Interviewer: The target is a DUF3791 domain-containing protein from Prevotellaceae: MDKIRYINMCITQFGKAFGMPSDMSFNYLKEHKALDFIDECYAAEHLLSLDDAIHDMLIISRRNGGTI

The starting minibinder is: NLLKEDDKWMINNAIVLIHMALEMKFNSDDKKEYILELAYLMDVDIDDIDTDDTDDTDDTEDIKEKGDKAVKALKNGDDPKDAAKEFIKAVLA

This is the structural model for those sequences.
Amino acid sequence: MDKIRYINMCITQFGKAFGMPSDMSFNYLKEHKALDFIDECYAAEHLLSLDDAIHDMLIISRRNGGTI
Amino acid sequence: NLLKEDDKWMINNAIVLIHMALEMKFNSDDKKEYILELAYLMDVDIDDIDTDDTDDTDDTEDIKEKGDKAVKALKNGDDPKDAAKEFIKAVLA
Repeated sequence: MDKIRYINMCITQFGKAFGMPSDMSFNYLKEHKALDFIDECYAAEHLLSLDDAIHDMLIISRRNGGTI
Repeated sequence: NLLKEDDKWMINNAIVLIHMALEMKFNSDDKKEYILELAYLMDVDIDDIDTDDTDDTDDTEDIKEKGDKAVKALKNGDDPKDAAKEFIKAVLA
């Protein structure tokens, strides 16, 4: 459960940071492989500050076609 | 309105869990874990859910529709616990 709650928090807080409803944030991060990234790198990412994790998701999304 | 802020947090997390259960394929067991977390978040008692199916459900075609209804109910405040329970029931059946 800790991993699922962490990923949920990443999605909702990414949406908050960029002014997206949570379902838009979910779709954006999923489509641009940021959720795959957080899942695969959970061991390292959950030890970072939330701001650092959000920044990493933004970088990964941009590398995979994200426009924000 | 502290309850209003708690409800907003719960609503946003529930919406994401439903989307994850419908659309994420991290592995074959993840869907059940999303559903158990959703039940915990929304205070749905899964022990009351009859998993032997009452034949009034068509589980394979209903899950997406019930998930969409649950998200809509969460956004509109239209009995979201009941809608989430119907989605949870469909997935766990």

Nothing here is measured, as every structure and every change in binding is a model's prediction.

Assume E33Q and E37A are introduced into the binder. Is binding predicted to drop?

Designer: Yes, it is predicted to drop sharply. Both helix 2 glutamates lie against target I4, and E37 also touches target M1 and forms a salt bridge with R5. The mutant cannot be placed reliably on the target. Losing that bridge is a plausible cause, though either substitution could contribute.

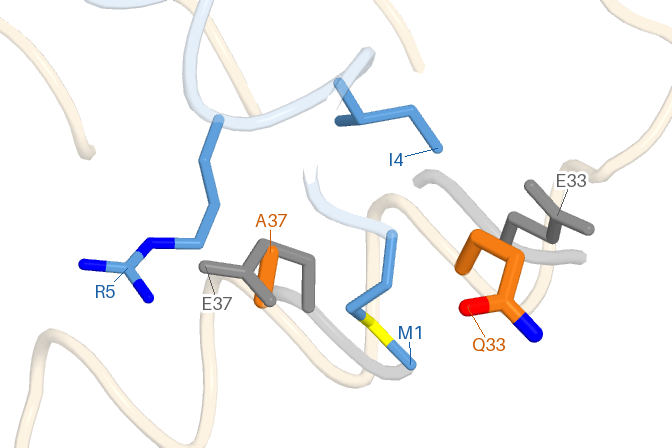
E37A and E33Q near target M1, I4 and R5, with old side chains gray, new ones orange and target residues blue. Each close-up shows one of several predicted models, with close polar atoms joined by dashes; the description keeps to bonds found in a majority of the models.

Interviewer: Would you expect F26Y with Y34R to help the binder engage the target?

Designer: No, they should greatly hinder it, and the model finds no dependable binding position. Binder F26, in a loop, originally meets target D39, while Y34 in helix 2 rests on target I4. Charged arginine may be a poor partner for that hydrophobic isoleucine.

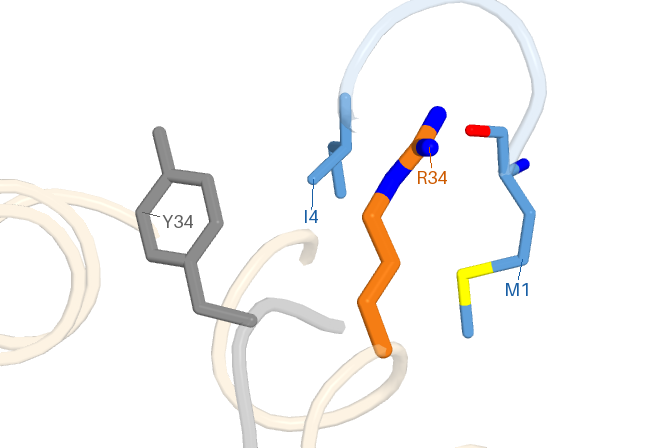
Y34R overlaid on the earlier design's pose, beside target M1 and I4.

Interviewer: For the N12Y, H19F mutant, which way does binding move?

Designer: Steeply downward, in the prediction. In helix 1, N12 touches target S22, and H19 touches target D23 and F26. The larger aromatic replacements may crowd this face, but their placement is too uncertain to tell.

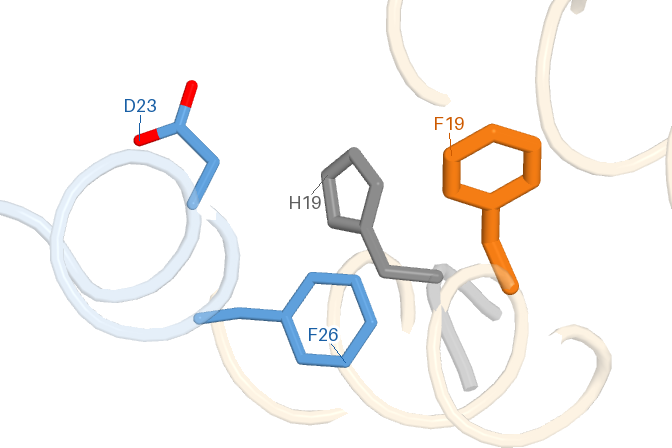
H19F beside target D23 and F26.

Interviewer: True or false: a mutant with N13Y, E37D and K75S binds about as well as the starting design?

Designer: False; predicted binding is far worse, with no trustworthy complex. The substitutions put polar links at risk: N13's hydrogen bonds from helix 1 to target N8, E37's salt bridge to target R5, and K75's bridge from helix 4 to target D23. Aspartate keeps the charge but has less reach, and serine has neither lysine's charge nor its length.

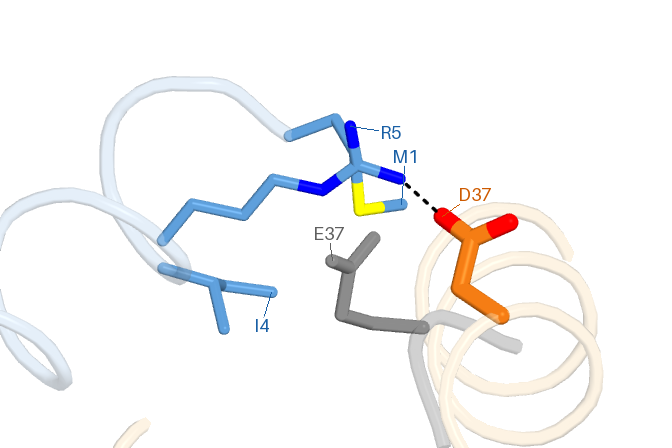
E37D near target M1, I4 and R5.

Interviewer: Suppose V16I and L36K go in. Is binding predicted to fall?

Designer: Yes, it is. In helix 1, I16 keeps valine's contacts with target N8, I11 and S22 and adds T12. Nearby hydrogen bonds rearrange: binder N13 loses one to target N8 and gains one to T12, while binder N12 gains one to target S22. Position 36, in helix 2, makes no lasting contact either way. Added contacts need not mean a better fit.

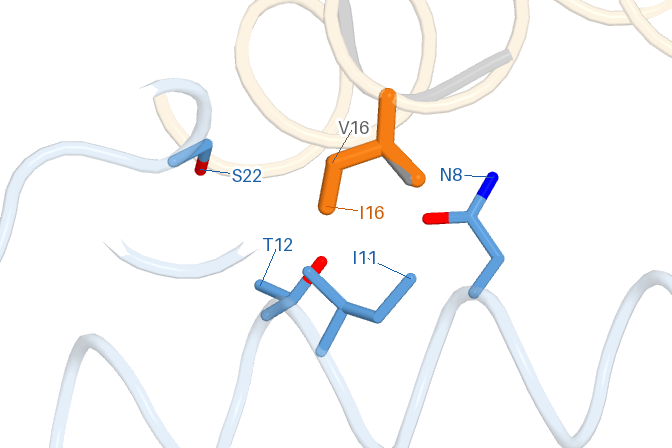
V16I among target N8, I11, T12 and S22.

Interviewer: Should N13R with V71I help engagement?

Designer: No, predicted engagement seems unaffected, so the starting sequence remains the working design. R13 preserves the hydrogen bonds to target N8, and helix 1 gains some packing, but the new positive charge sits near target R5. These effects may cancel. Position 71, in helix 4, stays out of steady contact.

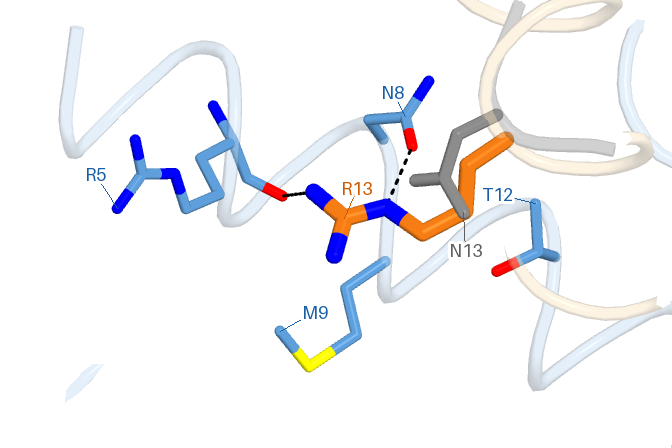
N13R near target R5, N8, M9 and T12.

Interviewer: In which direction do V16I and H19Q take binding?

Designer: Downward: modelled binding deteriorates. Q19 touches target D23 and F26 as histidine does, and I16 again reaches target T12. Both mutants containing V16I fare worse, suggesting that valine's smaller size suits this spot, although neither isolates it.

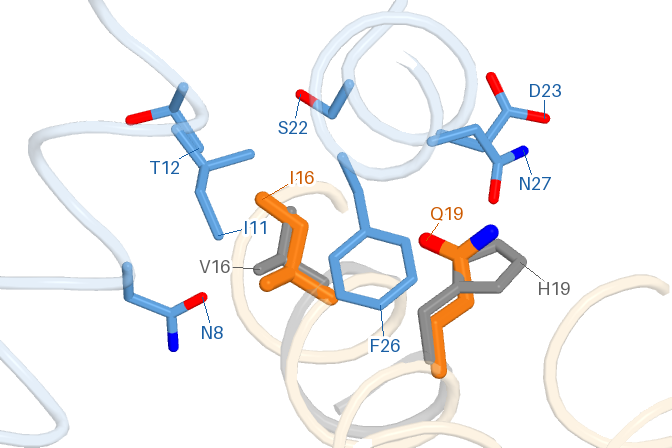
V16I and H19Q with target N8, I11, T12, S22, D23 and F26.

Interviewer: The claim is that V16L with E37Q binds about as well as the working design. True or false?

Designer: False; it is predicted to bind far worse and has no settled position. Leucine may be too bulky where valine fits among target N8, I11 and S22, and neutral glutamine cannot keep the salt bridge to target R5.

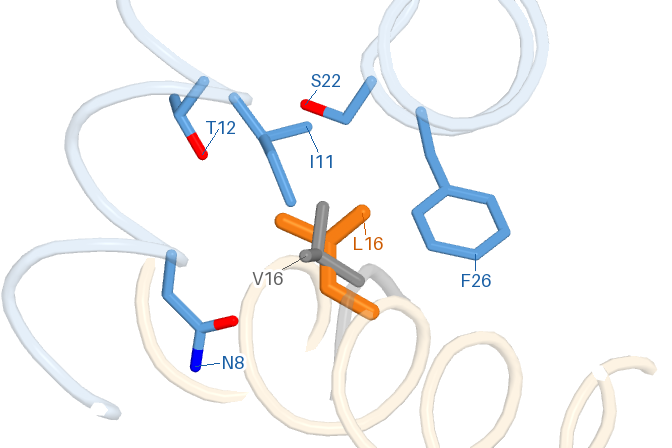
V16L among target N8, I11, T12, S22 and F26.

Interviewer: Assume F26Y and K75N are introduced. Does predicted binding drop?

Designer: Yes, heavily, leaving no reliable arrangement of the two proteins. Asparagine removes the charge that pairs with target D23, while tyrosine adds a hydroxyl to the ring beside target D39. Substitutions at both positions also appear in earlier large losses, so the blame cannot be divided.

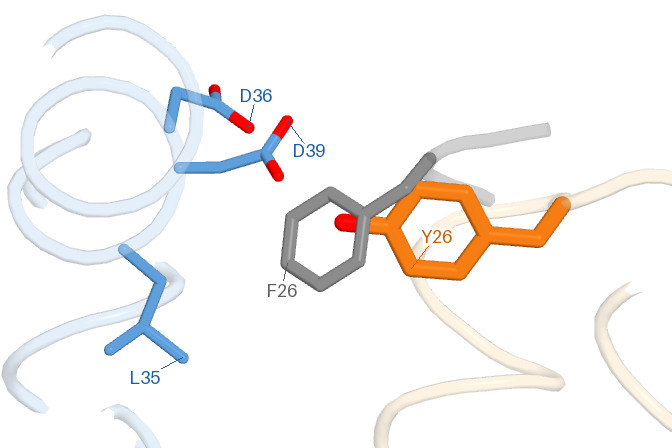
F26Y overlaid on the earlier design's pose, near target L35, D36 and D39.

Interviewer: Would you expect H19L with F26L to help?

Designer: Yes, the pair is predicted to help, and this becomes the working design. L19 keeps histidine's contacts with target D23 and F26. Binder L26 no longer holds against target D39, and binder E33 loses target I4. With no contact gained, my inference is that nonpolar leucine at 19 suits the target's F26 ring better.

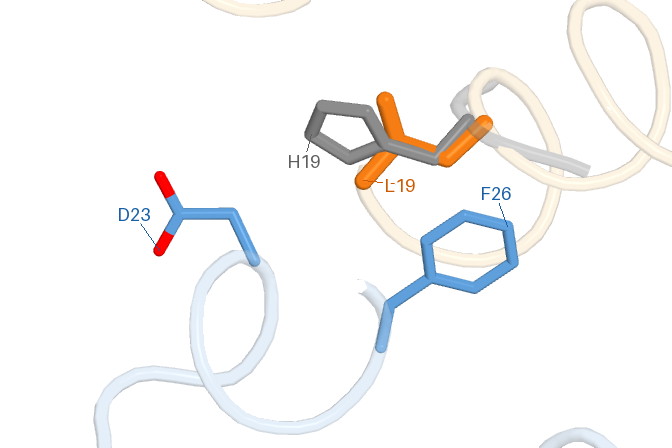
H19L beside target D23 and F26.

Interviewer: For L26F, Y34V and D43G together, what is the direction of any change?

Designer: Upward: computed binding improves, and all three carry forward. The restored binder F26 now rests on target I4, which V34 also touches. Binder M20, in helix 1, gains target I4 and I11, and binder D30 forms a salt bridge with target K3, although binder E23 loses target K30 and binder E37 loses target I4. Shrinking residue 34 may make room for this repacking. Loop position 43 has no stable contact before or after.

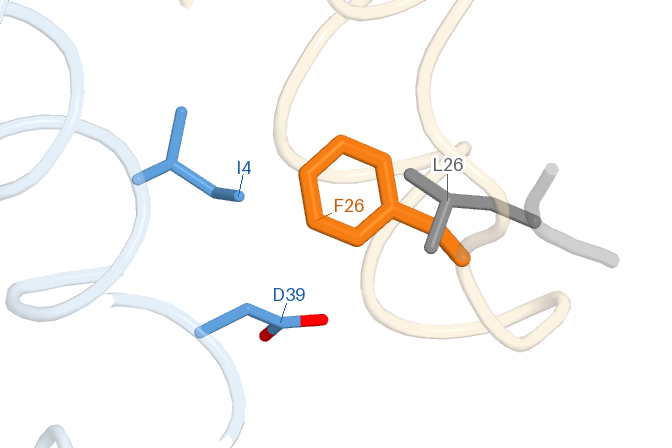
L26F with target I4 and D39.

Interviewer: True or false: adding I15K, E23L and K75R leaves binding about level?

Designer: False; predicted binding is much worse, and the new contacts are unresolved. In helix 1, I15 only grazes target D23, and E23 lies against target F26. Two substitutions make that helix more positive, while arginine reshapes the salt-bridge partner of target D23. The old contacts do not single out a cause.

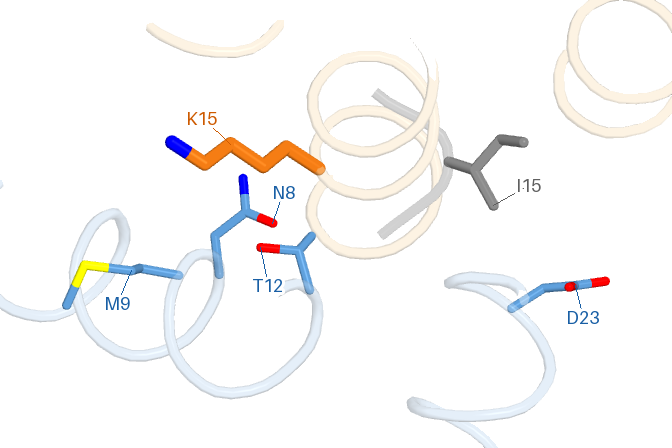
I15K overlaid on the earlier design's pose, with target N8, M9, T12 and D23.

Interviewer: Suppose the substitutions are L19I, M20E and E23Q. Is a drop predicted?

Designer: Yes, a large one, with no convincing bound position. All three positions contact target F26 in the working design, and M20 also reaches target I4, I7, N8 and I11. Burying a charged glutamate in that mostly hydrophobic patch is probably costly.

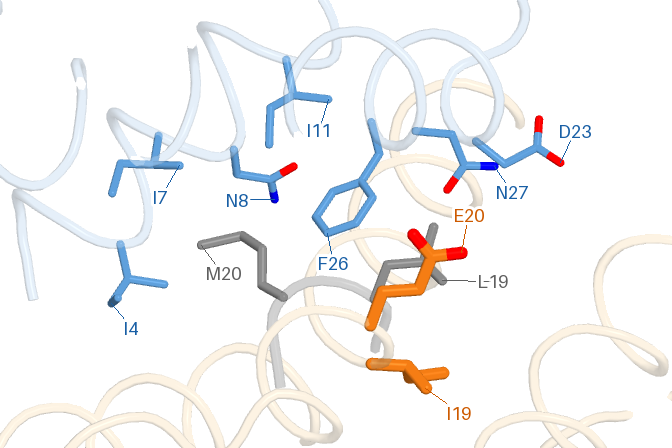
M20E and L19I overlaid on the earlier design's pose, with target I4, I7, I11, D23 and F26.

Interviewer: Would N13A, L19E and E23D help the binder engage?

Designer: No, they are expected to hinder it severely. A13 keeps only a backbone hydrogen bond to target N8, and E19 puts negative charge beside target D23, where repulsion is likely. Binder M20 and M24 also lose some packing. New salt bridges, from binder D23 to target K30 and binder E5 to target K16, apparently cannot compensate.

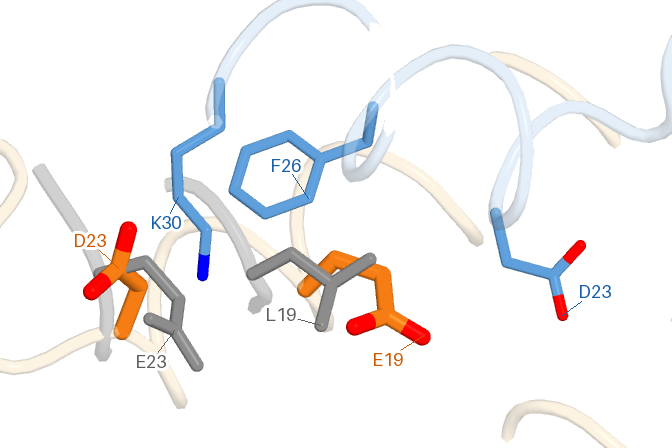
L19E and E23D near target D23, F26 and K30.

Interviewer: Which way does binding go with N12Q, M20W and K75R?

Designer: Far downward in the model, which cannot place this mutant with confidence. Flexible methionine can bend among the target's isoleucines, whereas tryptophan's large, rigid ring may not fit. The altered partners of target S22 and D23, at binder positions 12 and 75, could matter too.

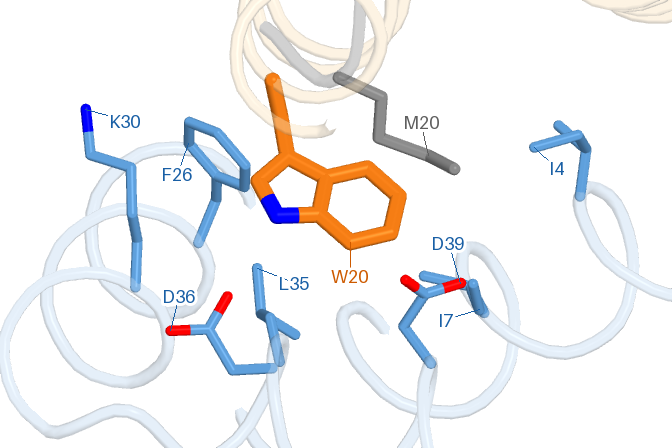
M20W with target I4, I7, F26, K30 and L35.

Interviewer: The D30E, K64A mutant and the working design bind about equally. True or false?

Designer: False; the mutant is predicted to bind better and becomes the working design. In helix 2, E30 keeps the salt bridge to target K3 and remains near the like charge of target D39. Binder V16, E23 and M24 gain packing on target T12, K30 and I7, respectively. The longer glutamate may let the binder settle more comfortably, though K64A in helix 4 could contribute without any steady contact.

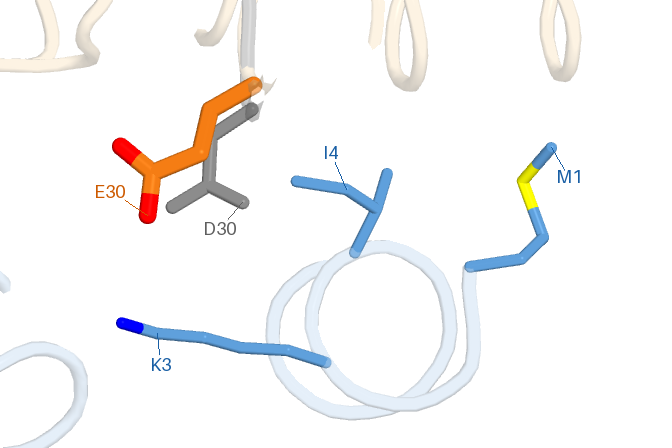
D30E near target M1, K3 and I4.

Interviewer: Assume E23D and L36N are added. Is binding predicted to drop?

Designer: No, it is predicted to stay about level, and neither is kept. The shorter acid still meets target F26 and K30. Position 36 gives up only a glancing touch on target M1, and binder F26 picks up target I7.

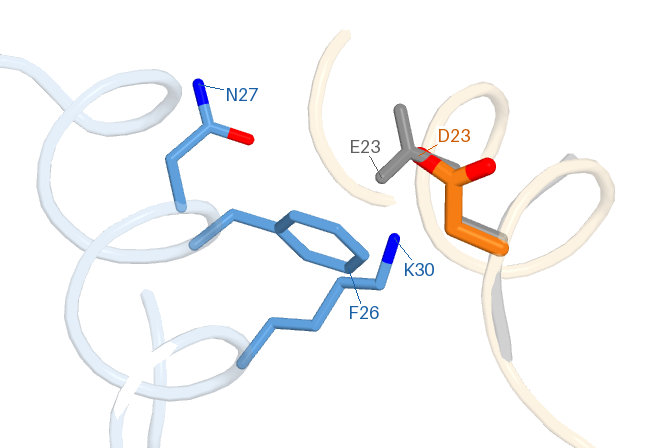
E23D beside target F26, N27 and K30.

Interviewer: Would you expect W9D with I63V to help?

Designer: No, modelled engagement seems unchanged, so the working design stands. Neither position 9 in helix 1 nor 63 in helix 4 holds a contact with the target, before or after. Binder N13 loses its hydrogen bond to target N8 at no evident cost.

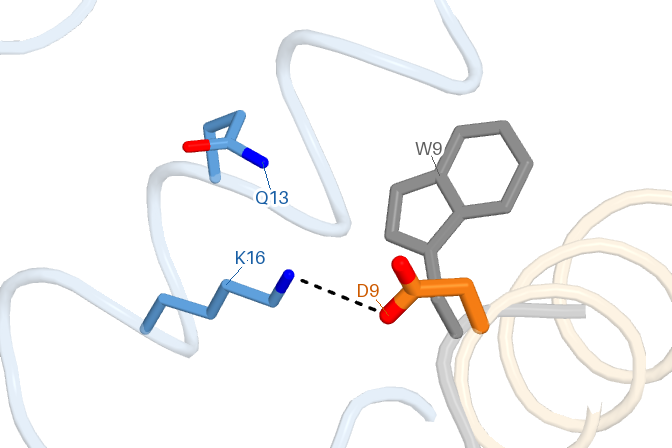
W9D with target Q13 and K16.

Interviewer: For L19V with F26D, what is the direction of any change?

Designer: Downward: predicted binding deteriorates greatly. The shorter V19 keeps target F26 but loses target D23, and binder D26 lets go of target I4. Binder V16 and M20 lose packing too, despite new polar links to target N8 and K30. A thinner hydrophobic contact probably outweighs those gains.

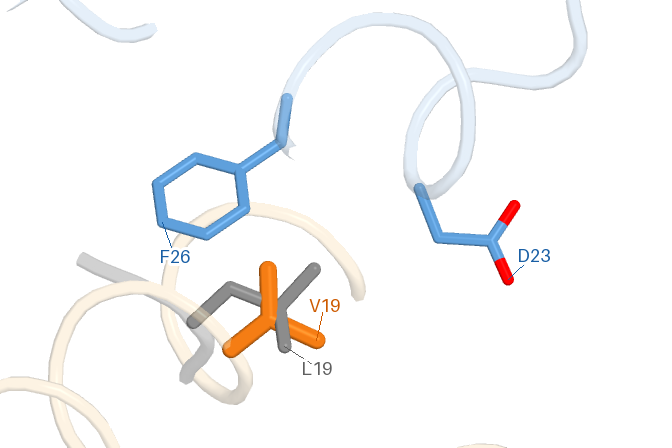
L19V beside target D23 and F26.

Interviewer: Which design comes out best overall?

Designer: The one carrying H19L, D30E, Y34V, D43G and K64A, with binder F26 restored. It is predicted to bind far better than the start, through a confidently modelled interface. Its sequence is: NLLKEDDKWMINNAIVLILMALEMKFNSDEKKEVILELAYLMGVDIDDIDTDDTDDTDDTEDIAEKGDKAVKALKNGDDPKDAAKEFIKAVLA

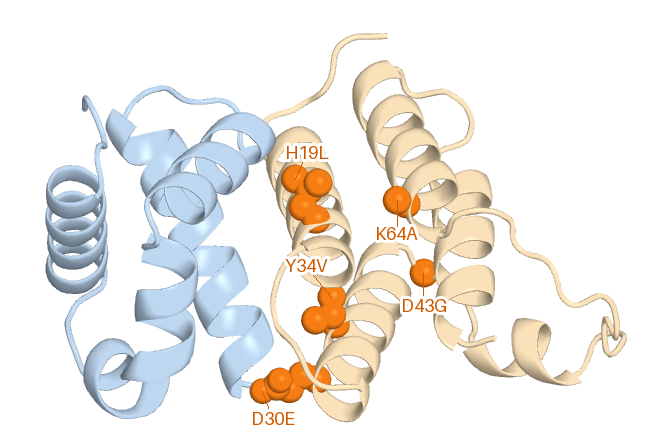
The whole final complex, with the target pale blue, the binder pale orange and side chains that differ from the start as orange spheres.

Interviewer: What does this target want from a binder?

Designer: The predictions favor moderately sized hydrophobic side chains over target I4, I7, I11 and F26. On the binder, that means valine at 16, leucine at 19, flexible methionines at 20 and 24, and phenylalanine at 26 alongside a small valine at 34. Around that patch they favor complementary charges: binder E30, E37 and K75 facing target K3, R5 and D23. Position 13 tolerates asparagine or arginine, both able to hydrogen-bond to target N8, and position 23 accepts either acid.

They disfavor acids at binder positions 19, 20 and 26, extra bulk at 16 or 20, and replacing E37 or K75. Leucine at 19 appears specific, since mutants with phenylalanine, isoleucine or valine there all fare far worse. Every mutant combines substitutions, so each of these preferences remains an inference.